Shaping a nanobody against a putative pre-16S rRNA nuclease

A surface that mixes nonpolar side chains with charged ones poses a chemical problem: a binder has to cover the former without stranding the latter away from water. The site on this target, a putative pre-16S rRNA nuclease from the Terrabacteria group, presented such a mixture. All structures and outcomes here were computed, with no binding measurements behind them.

Target sequence: MPYYAALGLDVGRRRIGVAGCDRLGITVQGLTTIVRRDFASDVAAISAIAKERQVELLVIGLPYSMDGSLGSQAKQTQRFATRLSKALQLPITYVDERLTSFEAEEMIKAEGRSPSRDKGAIDRKAAALILQQWLDEQREPRRFGSTQH

Starting nanobody: QVQLVESGGGLVQPGGSLRLSCAASGFDSRILVPGWFRQDPGKEREFVAALDLLEDSTAYADSVKGRFTISRDNAKNTLYLQMNNPKPEDTAVYYCARSEIWALEYKASYMNYWGQGTQVTVSS

In silico complex, binder last:
């Protein structure tokens, strides 16, 4: 799988965390947190970032249930992501986000900051971890060792 | 580890029928778009048909609409392409493929996994 210039998105009810990487896949950078208002406003904000960075792929965090099934939150995220993909004409892919939000909180605590006082930082970190997990999966043996194009 | 193996190719007469199968030997719950592509020698792989597992729908290239039908059997982890009324222009190597990427376009570059291909020849 080739690397893409991509955005990682942590889609919450009230906020969307945004992170980015270039085609080299070397650096993942937390970019911003979008305060959600309505679909058109959300799309416009993401579109501006995607155009500025020449993004080729959206990487969406998806909160699978513990048994691997899709709950209502995950289905809502998929519906939003599908609408977003159609509006921006960009492909989407998913990463299991259940652990990335927890990991983001732990990283912020390790830096000596309170997660409850900086929810935007949590969202940006979670988006960065989502994108980093996707990049790590591009390097896993199952993608390079057993399947050919 | 996912491996895809196509079968069912061969020689078919115009107006006949043929069914291709693609057995998968592993699981990847992240697959969003299983599908079929085909390739003439010296050309790029072209889209034939796909299942959209997110929107629970099917898609077909214009050249095969109404003649080919994609389906799957989840219990057997097998994808099918039913080729009815094939034409000489349908002669190609047919590949099954699976993608973790969802998009409005069906590009070969989006596919994460490929089979080795099966030859279909429609006699002229």
């Amino acid at each position: 799988m080739p690397y893409y210039a991509a955005l990682g998105l942590d889609v919450g009810r009230r906020r969307i965390g945004v992170a980015g990487c270039d085609r080299l896949g070397i650096t993942v950078q937390g970019l911003t947190t979008i305060v959600r208002r309505d679909f058109a406003s959300d799309v416009a904000a993401i579109s501006a970032i995607a155009k500025e960075r020449q993004v080729e792929l959206l990487v969406i965090g998806l909160p699978y249930s513990m048994d691997g099934s899709l709950g209502s939150q995950a289905k809502q995220t998929q519906r939003f992501a599908t609408r977003l993909s159609k509006a921006l004409q960009l492909p989407i892919t998913y990463v299991d986000e259940r652990l990335t939000s927890f990991e983001a909180e732990e990283m912020i605590k390790a830096e000596g900051r309170s997660p409850s006082r900086d929810k935007g930082a949590i969202d940006r970190k979670a988006a960065a971890l989502i994108l980093q997990q996707w990049l790590d999966e591009q390097r896993e043996p199952r993608r390079f060792g057993s399947t050919q194009h | 580890q996912v491996q895809l193996v196509e079968s069912g190719g061969g020689l078919v007469q115009p107006g006949g029928s043929l069914r291709l199968s693609c057995a998968a030997s592993g699981f990847d719950s992240r697959i969003l778009v299983p599908g079929w592509f085909r390739q003439d020698p010296g050309k790029e792989r072209e889209f034939v048909a796909a299942l959209d597992l997110l929107e629970d729908s099917t898609a077909y290239a214009d050249s095969v609409k109404g003649r080919f039908t994609i389906s799957r059997d989840n219990a057997k982890n097998t994808l099918y392409l039913q080729m009815n009324n094939p034409k000489p222009e349908d002669t190609a190597v047919y590949y099954c493929a699976r993608s973790e990427i969802w998009a409005l376009e069906y590009k070969a570059s989006y596919m994460n996994y490929w089979g080795q291909g099966t030859q279909v020849t429609v006699s002229s």

Numbering runs sequentially along each chain, not by an antibody scheme. At the start, the binder's CDR3 lay along a target strand, with Trp102 hydrogen-bonded backbone to backbone with target Ile92 and resting against helix residues Thr82, Ser85 and Lys86. Each round was compared with the reference, the best design up to that point.

1. With Leu104→Asn and Tyr110→Val, the complex was predicted to hold far less tightly than the reference. Leu104 had rested against target Lys86, and Tyr110 against target Pro91, but the variant could not be placed reliably. Reduced nonpolar coverage was a plausible cause, though neither swap was tested alone.

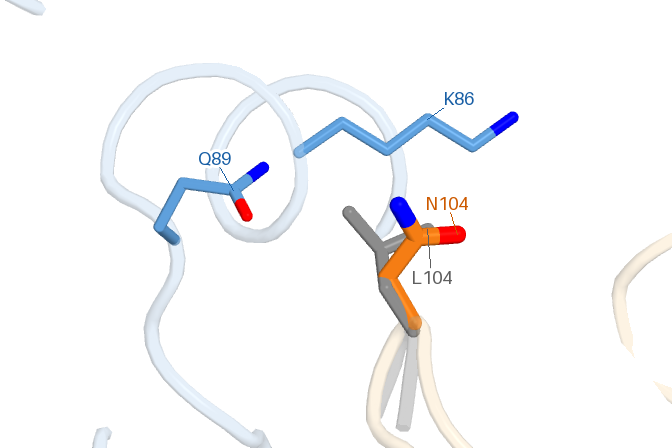
Leu104→Asn beside target Lys86 and Gln89, with the old side chain gray, the new one orange and target residues blue. Dashes in these pictures mark polar contacts in a single prediction; only those that persist from model to model count as bonds in the text.

2. The Asp28→Asn, Leu32→Thr and Asn112→Pro variant showed poorer predicted binding. Leu32 had leaned on target Tyr94, Asn112 had grazed target Met1, and Asp28 had lacked a steady partner. No dependable binding geometry emerged. Threonine may have covered the tyrosine less well, or proline may have distorted CDR3.

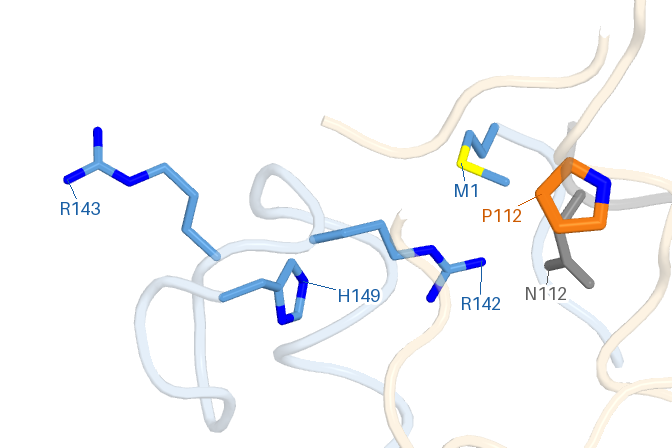
Asn112→Pro with target Met1, Arg142, Arg143 and His149.

3. As for Val33→Ile and Glu105→Asp, the nanobody ended up binding better in the prediction, and both swaps were kept. Neither position touched the target steadily before or after. The binder shifted, however, and its Ile101 gained contact with target Tyr4, suggesting an indirect effect on how the loops sat.

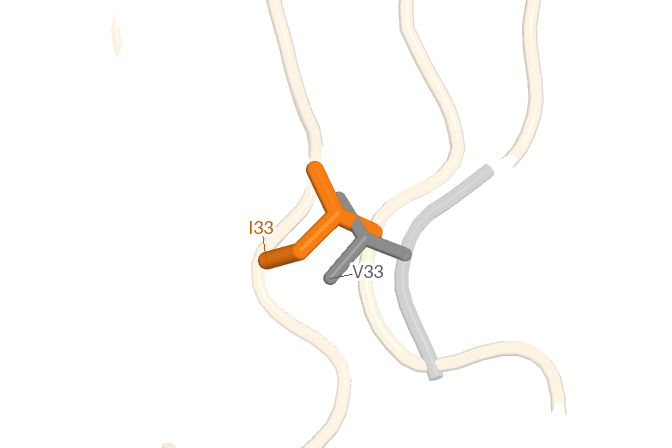
Val33→Ile, with no target residue near enough to be drawn.

4. Ile101→Met, Trp102→Val and Leu104→Asp were likely very detrimental to binding relative to the reference. Ile101 had nestled among target Tyr4, Leu57 and Pro91, while Trp102 had spanned strand and helix and Leu104 had met target Lys86. The variant's placement was uncertain. Valine offers much less surface than tryptophan, but any of the swaps could have contributed.

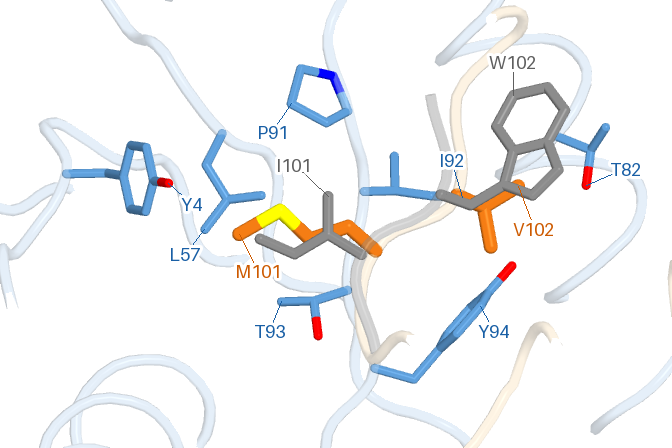
Trp102→Val and Ile101→Met amid target Tyr4, Leu57, Thr82, Pro91 and Ile92.

5. Glu100→Ser and Ala103→Gly were expected to weaken the complex greatly. Glu100 had made a backbone hydrogen bond to target Thr93 and a salt bridge to target Arg142, and Ala103 had lain against target Pro91. The variant found no convincing fit. In this background, losing a charge pair while loosening the backbone may have left CDR3 poorly positioned.

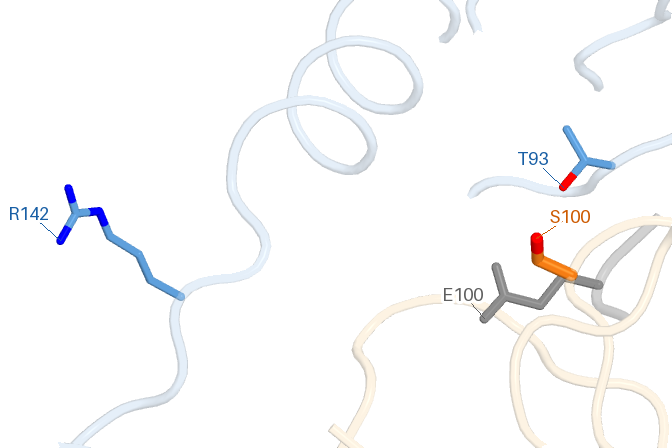
Glu100→Ser near target Thr93 and Arg142.

6. In a word, the prediction for Pro34→Leu, Glu100→Ser and Ala103→Gly was better, and this became the reference. Ser100 kept the backbone bond to target Thr93 without the salt bridge, Gly103 only brushed target Ser85 and Pro91, and Leu104 reached target Gln89. As the binder shifted, its Arg30 escaped the like charge of target Arg142, while its Tyr113 lost a hydrogen bond to that arginine. Only Pro34→Leu separated this variant from round 5, so it accounted for the reversal. Having no steady target contact, Leu34 presumably acted through the binder's own shape.

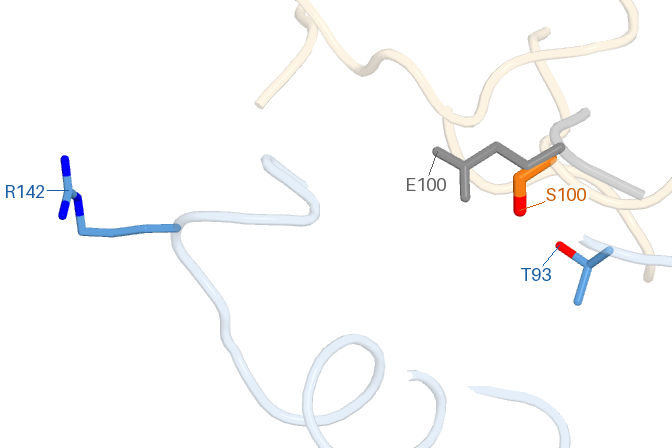
Glu100→Ser with target Thr93 and Arg142.

7. With Ser109→Glu and Tyr110→Gly, the modelled complex held far less tightly than the reference. Ser109 had skimmed target Pro2 and Tyr4, and Tyr110 had covered target Pro91, but neither replacement kept a steady contact. Binder Ile101 also lost target Leu57, and Leu104 moved from target Gln89 to Pro91. Aromatic rings fit well against proline, so removing this one may have loosened the whole patch.

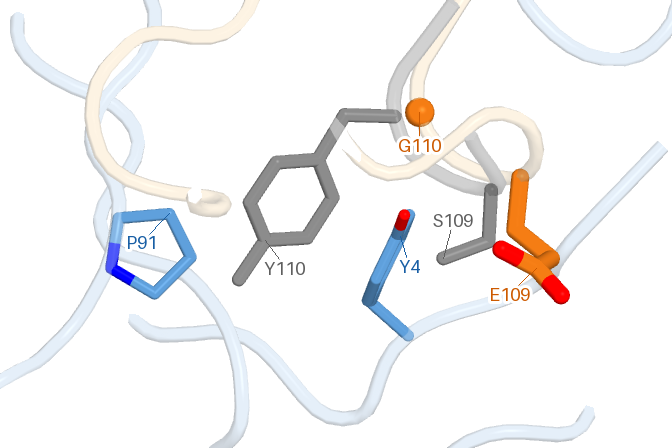
Tyr110→Gly and Ser109→Glu beside target Tyr4 and Pro91.

8. The Arg30→Val, Trp102→Met and Leu104→Arg variant showed much poorer predicted binding. It had no trustworthy placement. Valine could not replace Arg30's salt bridge to target Glu137, methionine lacked the broad ring of Trp102, and Arg104 brought positive charge to a position that had touched target Lys86. Their separate costs remained unknown.

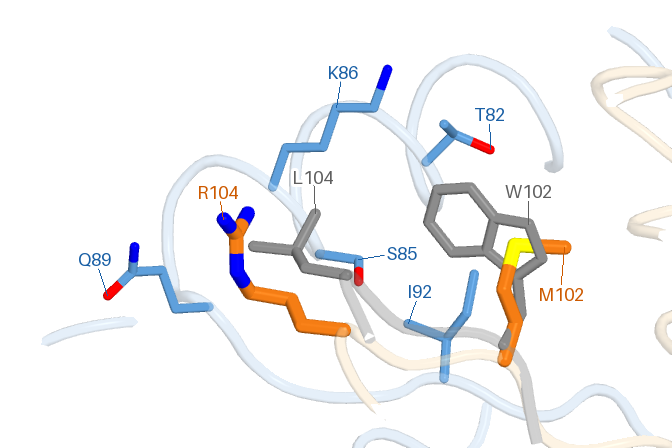
Trp102→Met and Leu104→Arg with target Thr82, Ser85, Lys86, Gln89 and Ile92.

9. As for Leu54→Gln and Trp102→Met, the nanobody was predicted to bind about as well as before, and the reference stayed. Met102 retained the backbone bond and contact with target Ile92 but lost the helix. Gln54 kept leucine's contact with target Gln78, added Tyr94, and hydrogen-bonded to Thr82 and Tyr94. The binder shifted, settling Arg30 against target Glu137 and breaking Glu55's salt bridge to target Lys86. The new polar bonds may have offset the missing ring.

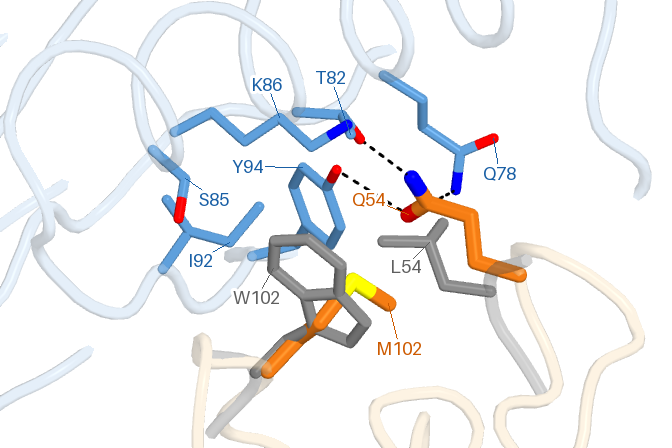
Trp102→Met and Leu54→Gln with target Gln78, Thr82, Ser85, Lys86, Ile92 and Tyr94.

10. Leu32→Phe and Ser100→Arg were likely very harmful to binding. Although the binder moved, Phe32 still met target Tyr94 and Arg100 kept the backbone bond to target Thr93. Both side chains were bulkier, but the contacts did not explain the decline.

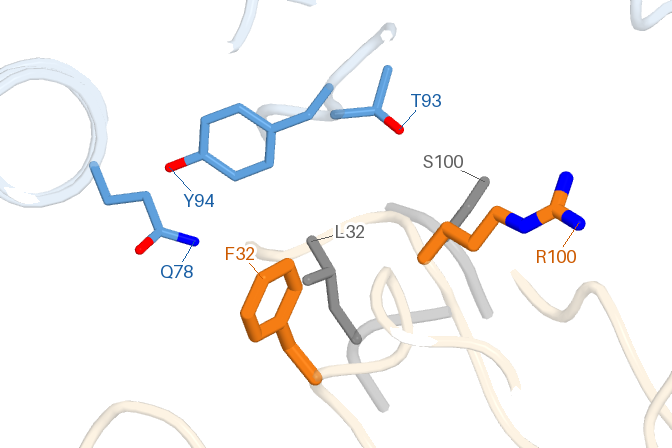
Ser100→Arg and Leu32→Phe near target Gln78, Thr93 and Tyr94.

11. Asp52→Asn and Leu104→Ser were expected to strengthen the complex, and both were carried forward. Position 52 had no steady partner in either form. Ser104 merely grazed target Lys86, where leucine had rested on Lys86 and Gln89. In the shifted complex, binder Leu54 reached target Leu62 and Leu70, Arg30 lay against target Glu137, and Glu55 lost its salt bridge to target Lys86. Burying leucine against leucine plausibly outweighed the losses.

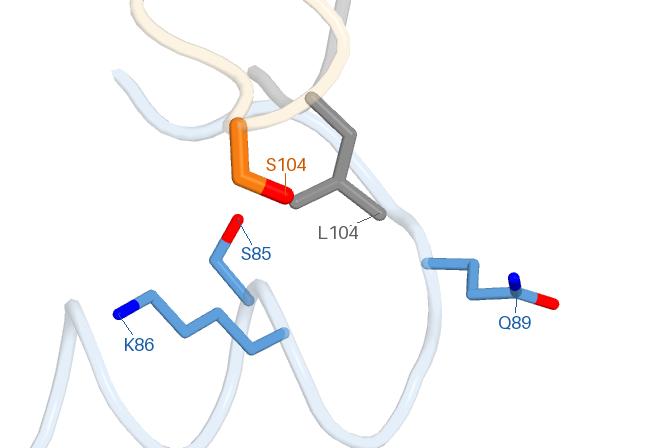
Leu104→Ser beside target Ser85, Lys86 and Gln89.

12. Summed up briefly, the prediction for Gly26→Ile, Asp28→Ser and Gly103→Ala was much worse. The binder shifted, position 26 still had no steady contact, and Ser28 lost a faint touch on target Phe144, while Ala103 regained target Pro91. These contacts explained little, though the glycines may have allowed useful backbone shapes.

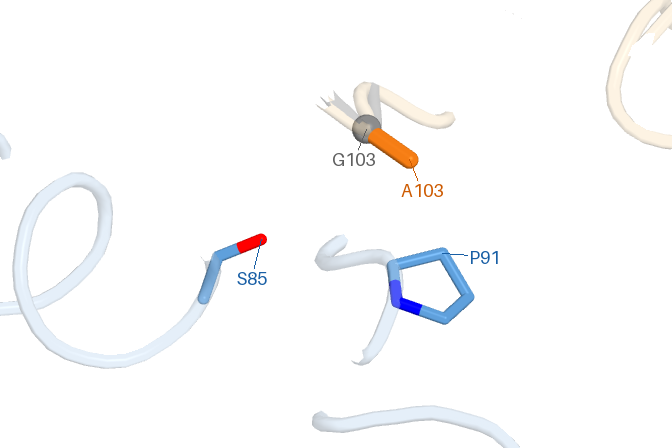
Gly103→Ala near target Ser85 and Pro91.

13. With Phe27→Tyr and Ile101→Asp, the complex was computed to hold far less tightly than the reference. Phe27 had lain against target Phe144, and Ile101 among target Tyr4, Leu57 and Pro91. No reliable arrangement was found for the variant. Burying a carboxylate in nonpolar surroundings is costly, making aspartate a reasonable suspect, though its effect was not isolated.

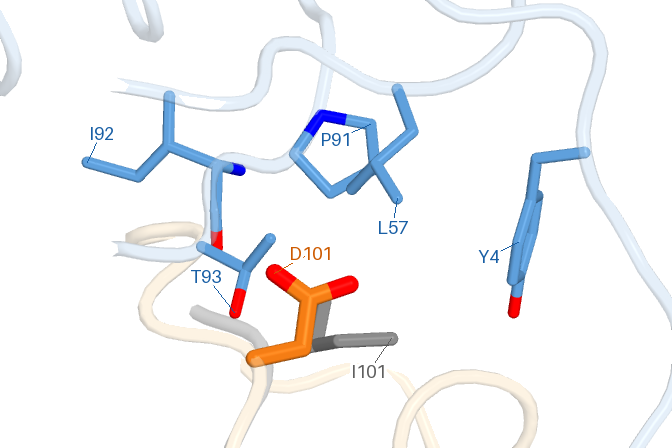
Ile101→Asp, laid onto the earlier design's pose, with target Tyr4, Leu57, Pro91, Ile92 and Thr93.

14. The Ser29→Phe and Ser100→Leu variant showed far poorer predicted binding. Ser29 had brushed target Phe144, Ser100 had bonded to target Thr93, and the variant's position was unresolved. As in round 10, added bulk at position 100 may have interfered, although glutamate had fitted there in earlier designs.

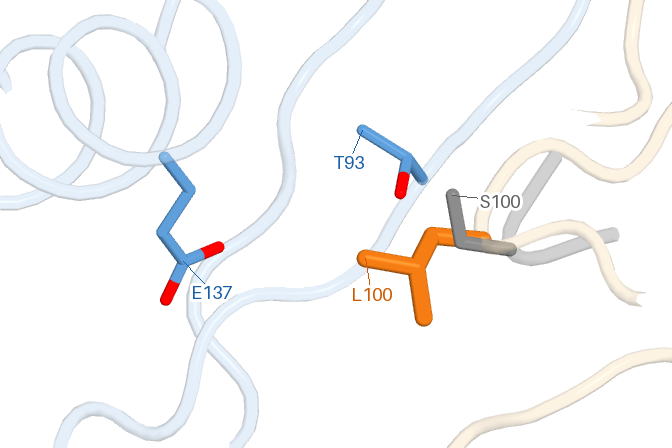
Ser100→Leu with target Thr93 and Glu137.

15. As for Phe27→Leu and Ser104→Thr, the nanobody ended up binding far worse in the model. The binder shifted, Leu27 lost hold of target Phe144, and Thr104 made fuller contact with target Lys86. That gain apparently could not make up for losing the aromatic pair.

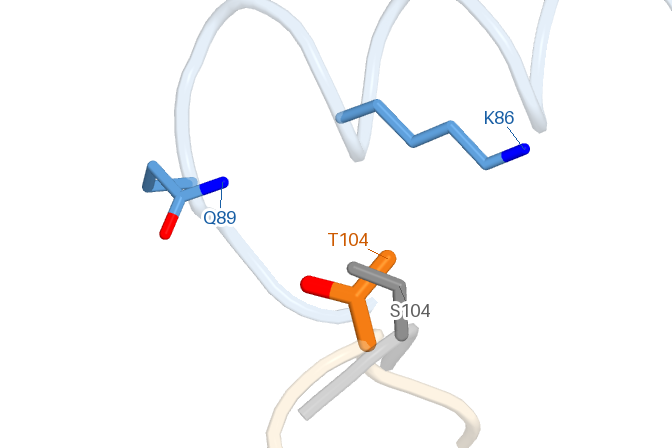
Ser104→Thr beside target Lys86 and Gln89.

16. Phe27→Ile and Leu32→Asn were likely very detrimental to binding. The positions lost their respective contacts with target Phe144 and Tyr94. As the binder moved, Trp102 picked up target Tyr94, but Leu54 left target Leu62, Leu70 and Gln78. This suggested that the CDR1 contacts also helped keep CDR2 in place.

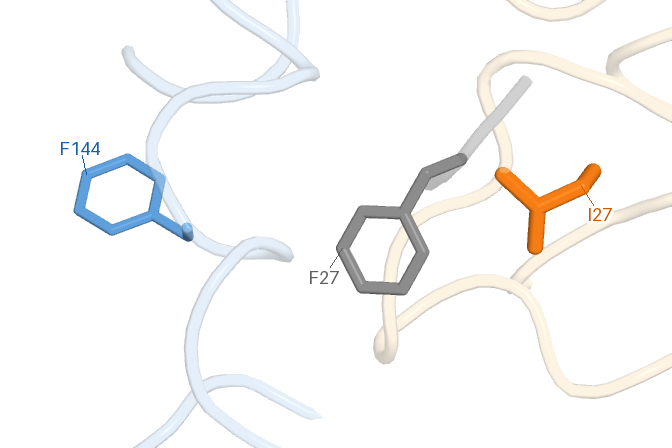
Phe27→Ile near target Phe144.

The best design came from round 11 and was predicted to bind far better than the start, with a confidently modelled interface. It carried Val33→Ile, Pro34→Leu, Asp52→Asn, Glu100→Ser, Ala103→Gly, Leu104→Ser and Glu105→Asp.

Final nanobody: QVQLVESGGGLVQPGGSLRLSCAASGFDSRILILGWFRQDPGKEREFVAALNLLEDSTAYADSVKGRFTISRDNAKNTLYLQMNNPKPEDTAVYYCARSSIWGSDYKASYMNYWGQGTQVTVSS

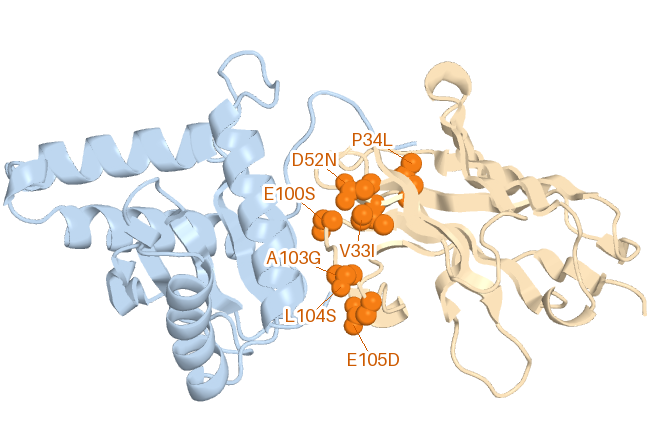
The final complex, with the target pale blue, the binder pale orange and side chains that differ from the start as orange spheres.

The predictions favored a binder whose CDR3 made backbone hydrogen bonds to target Ile92 and Thr93, surrounded by nonpolar contacts. Ile101 supplied an aliphatic group for target Tyr4, Leu57 and Pro91, Tyr110 a ring for target Pro91, and Trp102 a broad face for the helix, though methionine was tolerated there alongside Gln54. Elsewhere they favored aromatic Phe27 against target Phe144, Leu32 against target Tyr94, and Leu54 against target Leu62 and Leu70. Polar contacts came from Arg30 beside target Glu137 and Glu55 bonded to target Thr82.

Small residues suited binder positions 100 and 103 once Leu34 was present, and serine suited 104 alongside Asn52, so positions without target contacts also deserved attention. The changes to avoid, all inferred from combined swaps, were charge at 101, loss of the ring at 27 or 110, polar residues at 32, and arginine or leucine at 100.